Client: The target is a FlgM anti-sigma-28 C-terminal domain-containing protein from Pseudomonadota: MAQQMGSGEIADLVHQMEQSEDDPRRCYALVKQRISEFRQSGYAIPDDLVRMERALMVECMQASQGR

The starting antibody Fv is: VH: EVQLVESGGGLVQPGGSLRLSCAASGFTFKNYGMNWVRQAPGKGLEWVSYIFKWGALMYYADSVKGRFTISRDNAKNSLYLQMNSLRAEDTAVYYCARVARKSGSGYYFDHWGQGTLVTVSS VL: DIQLTQSPSSLSASVGDRVTITCQASQDMNNPPNWYQQKPGKAPKLLIYDTNKLYTGVPSRFSGSGSGTDFTFTISSLQPEDIATYYCQQHDYFLGTTFGGGTKVEIK

A model of the two together, with the target as the first chain:
């Protein structure tokens, strides 16, 4: 049984990343941790978090290449 | 000095397309979320779209979903809005706006461009 | 969607008057509202963020207050350069932003 998290929690996470994190690796870790919390709690993982994880993985690869 | 300069507006017929650009300077563009906000003549402000600082995460007002596409090129310090299937109600001045990077619980735009006019008329 | 109702839609006041503008949300605002000034023919400019915090360089005659669904913006002593339209704004989560309808302020 999956429960839906409110959109405000996703907005807060994105706001945190926008405000305070210039390193995509730290943002990626934050998103991965959030996804893990959804899995542990039995909530459905929001599609926005999955898309963010994918985008941040790409950004982390580009950052490691001295972009 | 933070600067945002929009371009690409003009006269277009209903059903037509335009691409707007916003050139950014005076700050590290790739660190900021960016928005488009529009204002119909004699009317108030209406949010149009948002894009995350590294792209790939975009949100749209219901009135433009499926017709407008926001994008950015961080290497060129540029924000874009591709507008397709334009309608008369899309006539407005379009502003690009930067999401502030200051602690707080709200979401606010600390710098705006001067705007570019889009007129959709037969 | 959260709807914002600004009142009044327009007002006319004398130099030196106290001006008060209200912004009422259709539901409780967990995210505090912001206030923008737009002078004729110009882009909007941020004045107040998070209900009551002055943005850098904004004169102290501007202030904000409120909580819940009811917020106010005040100009303590109206100056000629304050002729503008003022907008409240709330971020309705990251998925959208809502502006009030605006309040046009003129000098008598």

Where do they meet?

Consultant: On a mostly helical patch of the target. Numbering each chain sequentially, heavy-chain CDR-H2 covers target Val14, Met17, Pro24, Met52 and Leu56, CDR-H3 reaches His15, Gln19 and Asp22, and light-chain CDR-L3 rests on Gly8 and Ala11. Several loops converge on target Glu18. Every structure and binding outcome here is computed, not measured.

Client: In heavy-chain p.Tyr50Glu, the old tyrosine lies against target Glu18 and hydrogen-bonds to it. How does this mutant stack up against the reference, our best design so far?

Consultant: Behind it in predicted binding, so Tyr50 stays. No reliable pose emerges. The swap probably trades a hydrogen bond for repulsion between two acids.

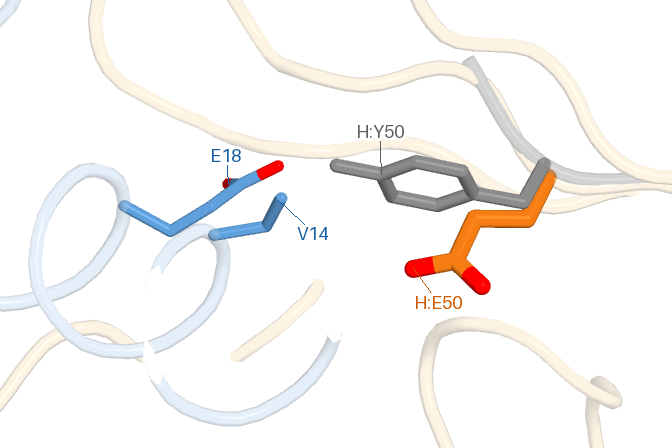
Heavy-chain p.Tyr50Glu overlaid on the reference pose, with the old side chain gray, the new one orange and target Val14 and Glu18 blue. Only one of the repeated predictions is pictured each time, with dashes for its possible hydrogen bonds; the discussion ignores those that don't recur across predictions.

Client: Heavy-chain Trp54, in CDR-H2, touches target Asp22, Pro24, Cys27, Leu56 and Glu59. Does p.Trp54Tyr compromise recognition?

Consultant: No, predicted recognition improves, and this becomes the reference. Tyrosine keeps target Pro24, Leu56 and Glu59. Its smaller ring may fit this largely nonpolar patch more comfortably.

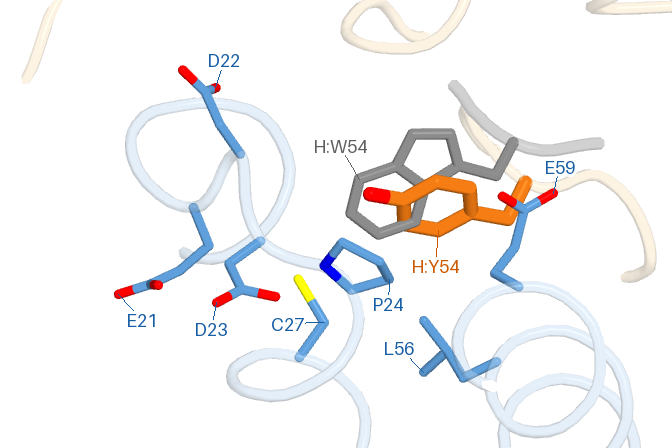
Heavy-chain p.Trp54Tyr with target Pro24, Cys27, Leu56 and Glu59.

Client: Heavy-chain p.Tyr50Asp also removes the tyrosine bonded to target Glu18. If built, would it beat the reference?

Consultant: Probably not; it is predicted to fall far short. The complex cannot be placed with confidence. Like glutamate, aspartate likely puts a negative charge where target Glu18 needs a donor.

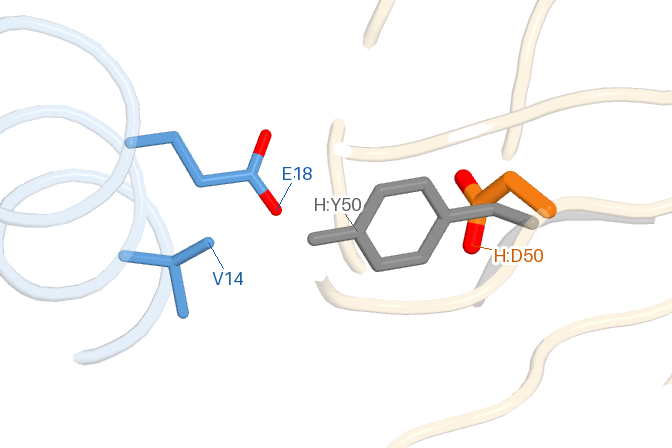
Heavy-chain p.Tyr50Asp with target Val14 and Glu18.

Client: Heavy-chain Ser103, in CDR-H3, only grazes target Gln19. How does p.Ser103Gly compare?

Consultant: Roughly level in the predictions, so Ser103 stays. The backbones of heavy-chain Gly103 and Gly106 now hydrogen-bond to target Gln19 and His15, respectively, while light-chain packing against target His15 and Ser7 disappears. These changes may cancel.

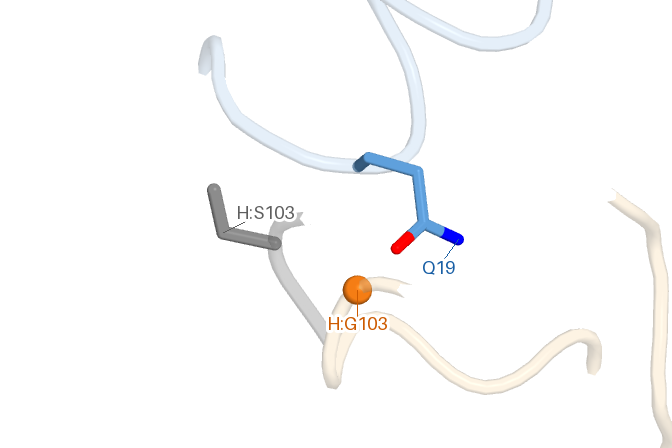
Heavy-chain p.Ser103Gly with target Gln19.

Client: Heavy-chain Ala56, in CDR-H2, leans on target Arg51 and makes a backbone hydrogen bond to it. Does p.Ala56Gly hurt recognition?

Consultant: No, modelled recognition improves, and Gly56 joins the reference. The hydrogen bond survives without the packing, and heavy-chain Gly106 gains a backbone bond to target His15. Losing the methyl may let the loop settle more easily.

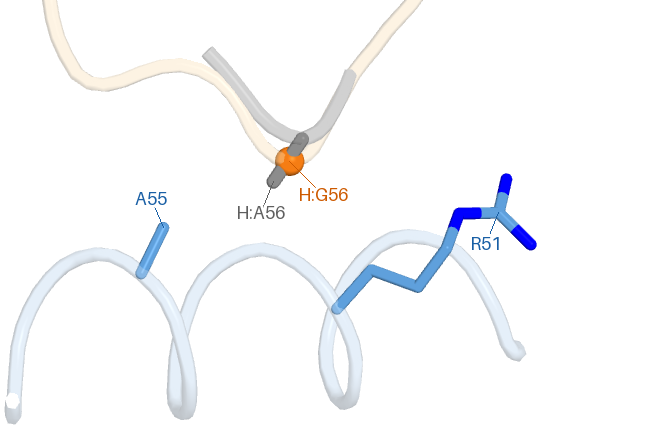
Heavy-chain p.Ala56Gly with target Arg51 and Ala55.

Client: Heavy-chain Tyr54 now sits against target Pro24, Cys27, Leu56 and Glu59. Would a p.Tyr54Trp mutant outdo the reference?

Consultant: Probably not; its predicted binding is far worse. Tryptophan keeps those partners and adds target Asp22, but, among other shifts, heavy-chain Gly33 and Lys53 lose backbone hydrogen bonds with target Glu18. The larger ring may nudge neighboring residues out of place.

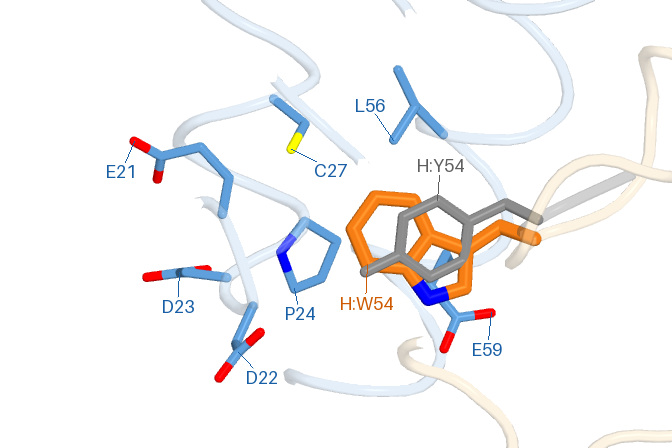
Heavy-chain p.Tyr54Trp with target Asp22, Pro24, Cys27, Leu56 and Glu59.

Client: Take heavy-chain p.Phe52Arg, p.Gly56Trp, p.Arg101Ser and p.Gly106Gln together. Phe52 covers target Val14, Met17, Glu18 and Met52, and the glycine backbones bond to target Arg51 and His15. Arg101 bonds to the target's Glu18 backbone and forms a salt bridge with its Asp22. Where does this mutant stand?

Consultant: Far behind the reference, by prediction, with no dependable pose. Putting a charge on a hydrophobic patch or bulk in place of glycine could be costly, but no single swap can be blamed.

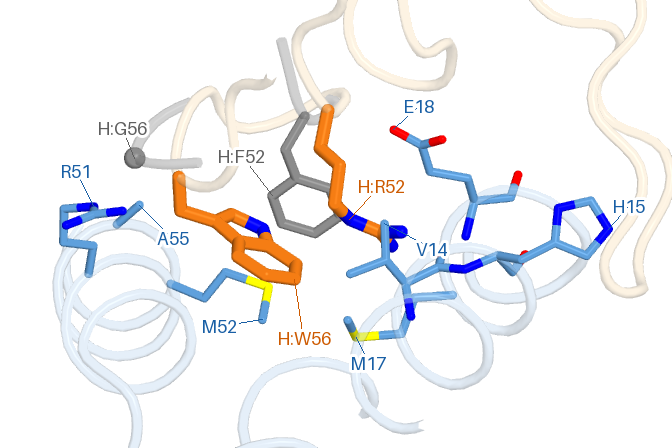
Heavy-chain p.Gly56Trp and p.Phe52Arg overlaid on the reference pose, with target Val14, Met17, Glu18, Arg51 and Met52.

Client: Now take heavy-chain p.Gly33Ser, p.Val99Leu, p.Arg101Thr and p.Lys102Asn. The backbones of Gly33, in CDR-H1, and Lys102 bond to target Glu18 and Gln19, respectively. Val99 has no consistent partner, and Arg101 holds target Glu18 and Asp22. Is recognition compromised?

Consultant: No, it is predicted to improve, and all four swaps enter the reference. Ser33 hydrogen-bonds to target Glu18 and Thr101 to target Gln19, while Leu99 and Asn102 merely brush the target. Heavy-chain Tyr107 and framework Asn74 gain bonds to target His15 and Glu59, although the salt bridge and some CDR-H2 contacts go. Small hydroxyl side chains may suit this polar stretch, but the credit belongs to the set.

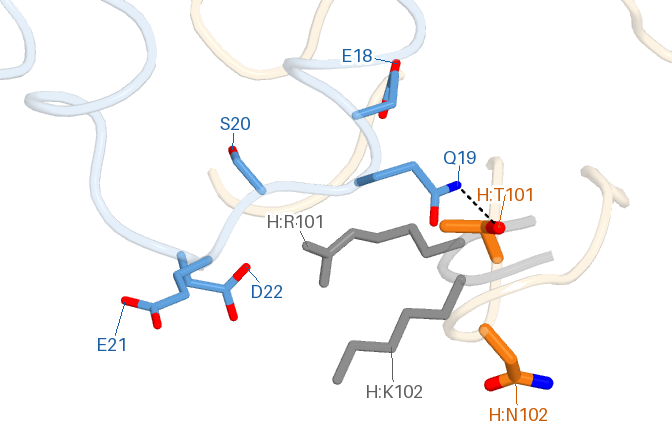
Heavy-chain p.Arg101Thr and p.Lys102Asn with target Glu18, Gln19 and Asp22.

Client: Another mutant combines heavy-chain p.Tyr54Asp, p.Gly56Leu and p.Tyr59Val with light-chain p.Tyr93Phe. Tyr54 covers the target's Pro24 patch, Gly56 skims the helix around target Met52, and Tyr59 grazes target Ile10 and Val14. Light-chain Tyr93 lies across target Ala11, Val14, His15 and Glu18, hydrogen-bonding to that glutamate. If built, would it win?

Consultant: Probably not; it is expected to fall far short, and no trustworthy pose appears. Lost aromatic packing and a lost donor to target Glu18 are plausible causes, though they cannot be separated.

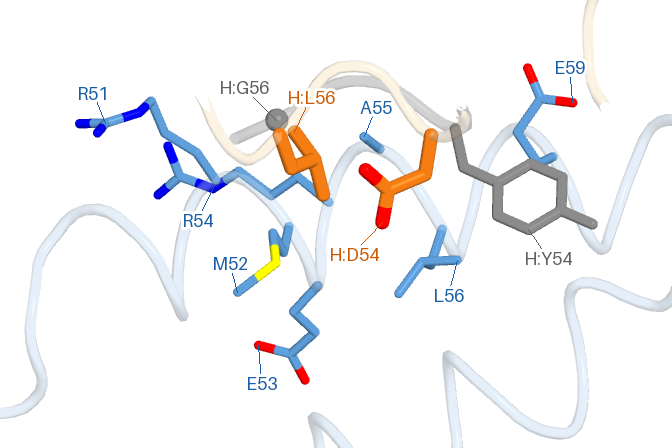
Heavy-chain p.Tyr54Asp and p.Gly56Leu overlaid on the reference pose, with target Arg51, Met52, Ala55, Leu56 and Glu59.

Client: Heavy-chain p.Tyr54Leu replaces the ring against target Pro24, Cys27, Leu56 and Glu59. How does it stack up?

Consultant: Far behind in predicted binding. Leucine touches the same residues, and light-chain Phe94 loses target Asp12, so the contacts explain little. Given the tryptophan result, this spot may prefer a flat ring of moderate size.

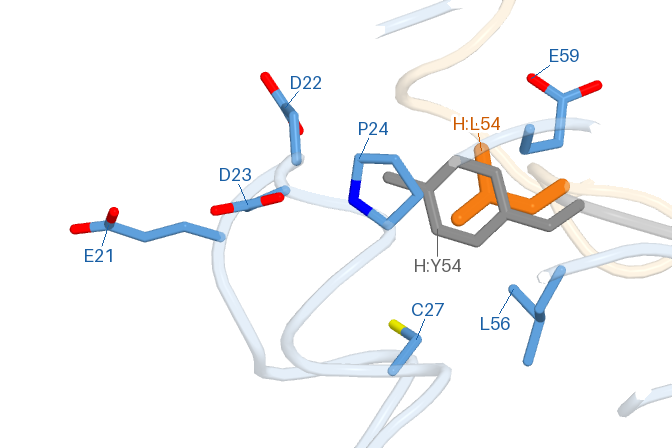
Heavy-chain p.Tyr54Leu with target Pro24, Cys27, Leu56 and Glu59.

Client: Heavy-chain Gly55, in CDR-H2, scarcely reaches target Met52 and Ala55. Does p.Gly55Phe compromise recognition?

Consultant: Yes, predicted recognition suffers badly. The ring packs against target Met52, Ala55 and Leu56, and other contacts form, but heavy-chain Tyr54 loses target Leu56, Leu57 loses target Asp48, and Asn31 loses its bond to target Asp22. The added bulk may displace its neighbors.

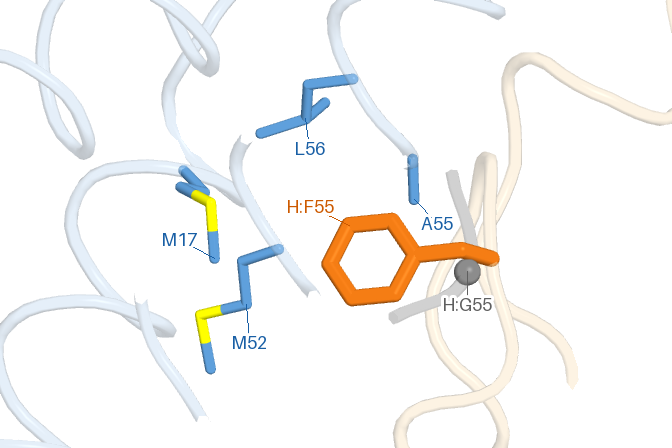
Heavy-chain p.Gly55Phe with target Met17, Met52, Ala55 and Leu56.

Client: Heavy-chain Tyr50 still hydrogen-bonds to target Glu18. Assuming p.Tyr50Met were built, would it beat the reference?

Consultant: Probably not; computed binding is far poorer. Methionine finds no stable contact, and heavy-chain Tyr107 loses its bond to target Gln19. Since a neutral replacement also fails, the tyrosine's hydrogen bond probably matters, beyond simply avoiding an acid.

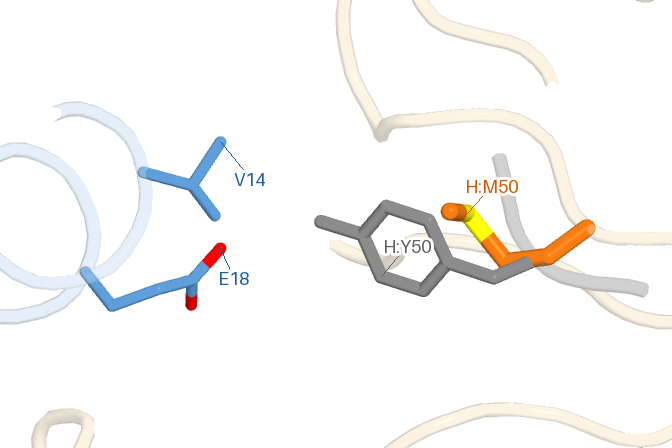
Heavy-chain p.Tyr50Met with target Val14 and Glu18.

Client: Heavy-chain p.Gly55Asp changes the glycine that skims target Met52 and Ala55. How does it measure up?

Consultant: It is predicted to trail by a wide margin. Aspartate only brushes target Ala55, while hydrogen bonds from heavy-chain Asn74 to target Glu59 and light-chain Tyr93 to target Glu18 vanish. The loop may need a backbone shape that glycine adopts most easily.

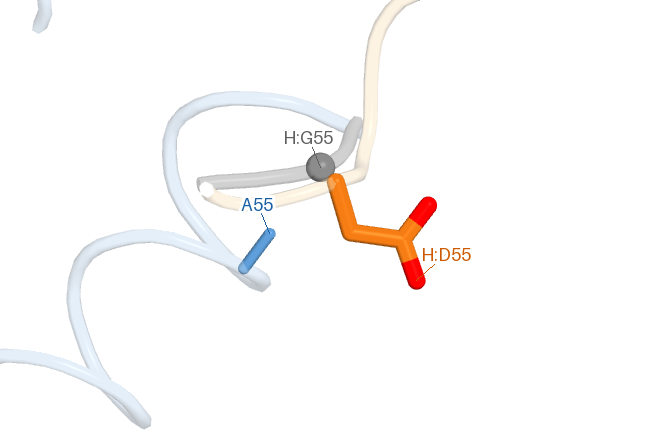
Heavy-chain p.Gly55Asp with target Ala55.

Client: Heavy-chain Ser33 hydrogen-bonds to target Glu18. Does p.Ser33His impair recognition?

Consultant: Yes, severely, in the model. Histidine keeps that bond and heavy-chain Tyr107 adds another. However, heavy-chain Tyr50 loses its bond to target Glu18, Phe52 its packing there, and Lys53 its bond to the target's Met17 backbone. The ring probably crowds this cluster.

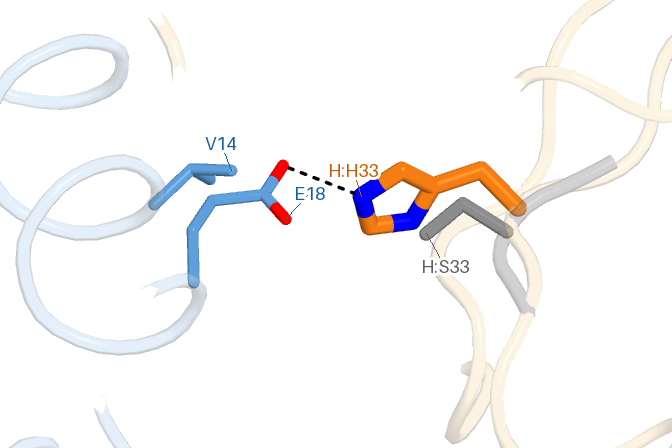
Heavy-chain p.Ser33His with target Val14 and Glu18.

Client: Heavy-chain p.Gly55Tyr puts a phenol where glycine lightly meets target Met52 and Ala55. Would that mutant surpass the reference?

Consultant: Probably not; predictions put it far below. Tyrosine hardly reaches target Ala55 and Glu59, and the same hydrogen bonds disappear as with aspartate. Nonpolar, acidic and polar replacements all fare poorly, which suggests a need for glycine itself.

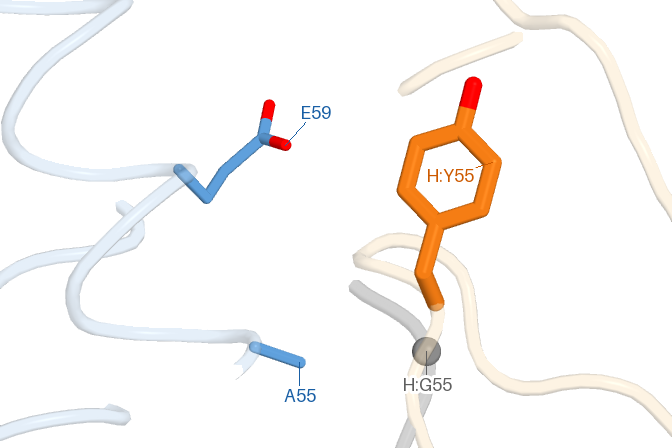
Heavy-chain p.Gly55Tyr with target Ala55 and Glu59.

Client: Heavy-chain Leu57, in CDR-H2, rests on target Val14, Asp48 and Met52. How does p.Leu57Phe compare?

Consultant: About even in predicted binding, so Leu57 stays. Phenylalanine keeps those contacts and adds target Ile10. There seems to be room for either hydrophobic side chain.

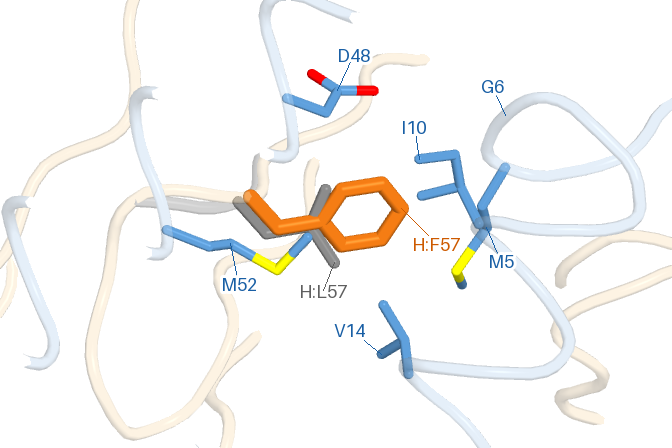
Heavy-chain p.Leu57Phe with target Ile10, Val14, Asp48 and Met52.

Client: Which design comes out best overall?

Consultant: This one: VH: EVQLVESGGGLVQPGGSLRLSCAASGFTFKNYSMNWVRQAPGKGLEWVSYIFKYGGLMYYADSVKGRFTISRDNAKNSLYLQMNSLRAEDTAVYYCARLATNSGSGYYFDHWGQGTLVTVSS VL: DIQLTQSPSSLSASVGDRVTITCQASQDMNNPPNWYQQKPGKAPKLLIYDTNKLYTGVPSRFSGSGSGTDFTFTISSLQPEDIATYYCQQHDYFLGTTFGGGTKVEIK

It carries heavy-chain p.Gly33Ser, p.Trp54Tyr, p.Ala56Gly, p.Val99Leu, p.Arg101Thr and p.Lys102Asn. Its interface is confidently modelled, and its predicted binding is far better than that of the starting design.

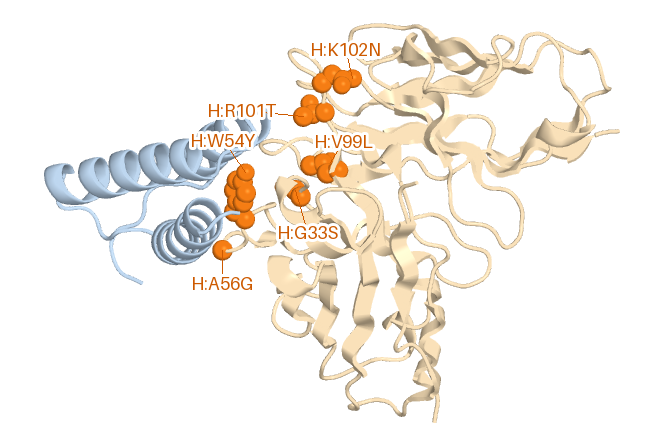
The whole final complex, with the target pale blue, the binder pale orange and side chains that differ from the start as orange spheres.

Client: What does this target want from a binder?

Consultant: The predictions favor neutral hydrogen-bond donors around target Glu18: a small one at heavy-chain Ser33, plus heavy-chain Tyr50 and light-chain Tyr93. Heavy-chain Thr101 and Tyr107 extend that network to target Gln19 and His15, though neither they nor light-chain Tyr93 are tested alone.

On the nonpolar surface, they favor heavy-chain Tyr54 over tryptophan or leucine against target Pro24, Cys27 and Leu56, and accept leucine or phenylalanine at heavy-chain position 57. Heavy-chain Phe52 covers target Met17, and glycine is preferred at heavy-chain positions 55 and 56.

On the heavy chain, they argue against acids or loss of the donor at position 50, bulk at 33, and side chains at 55. Extra contacts are no sure gain here, especially when they disturb those already around target Glu18.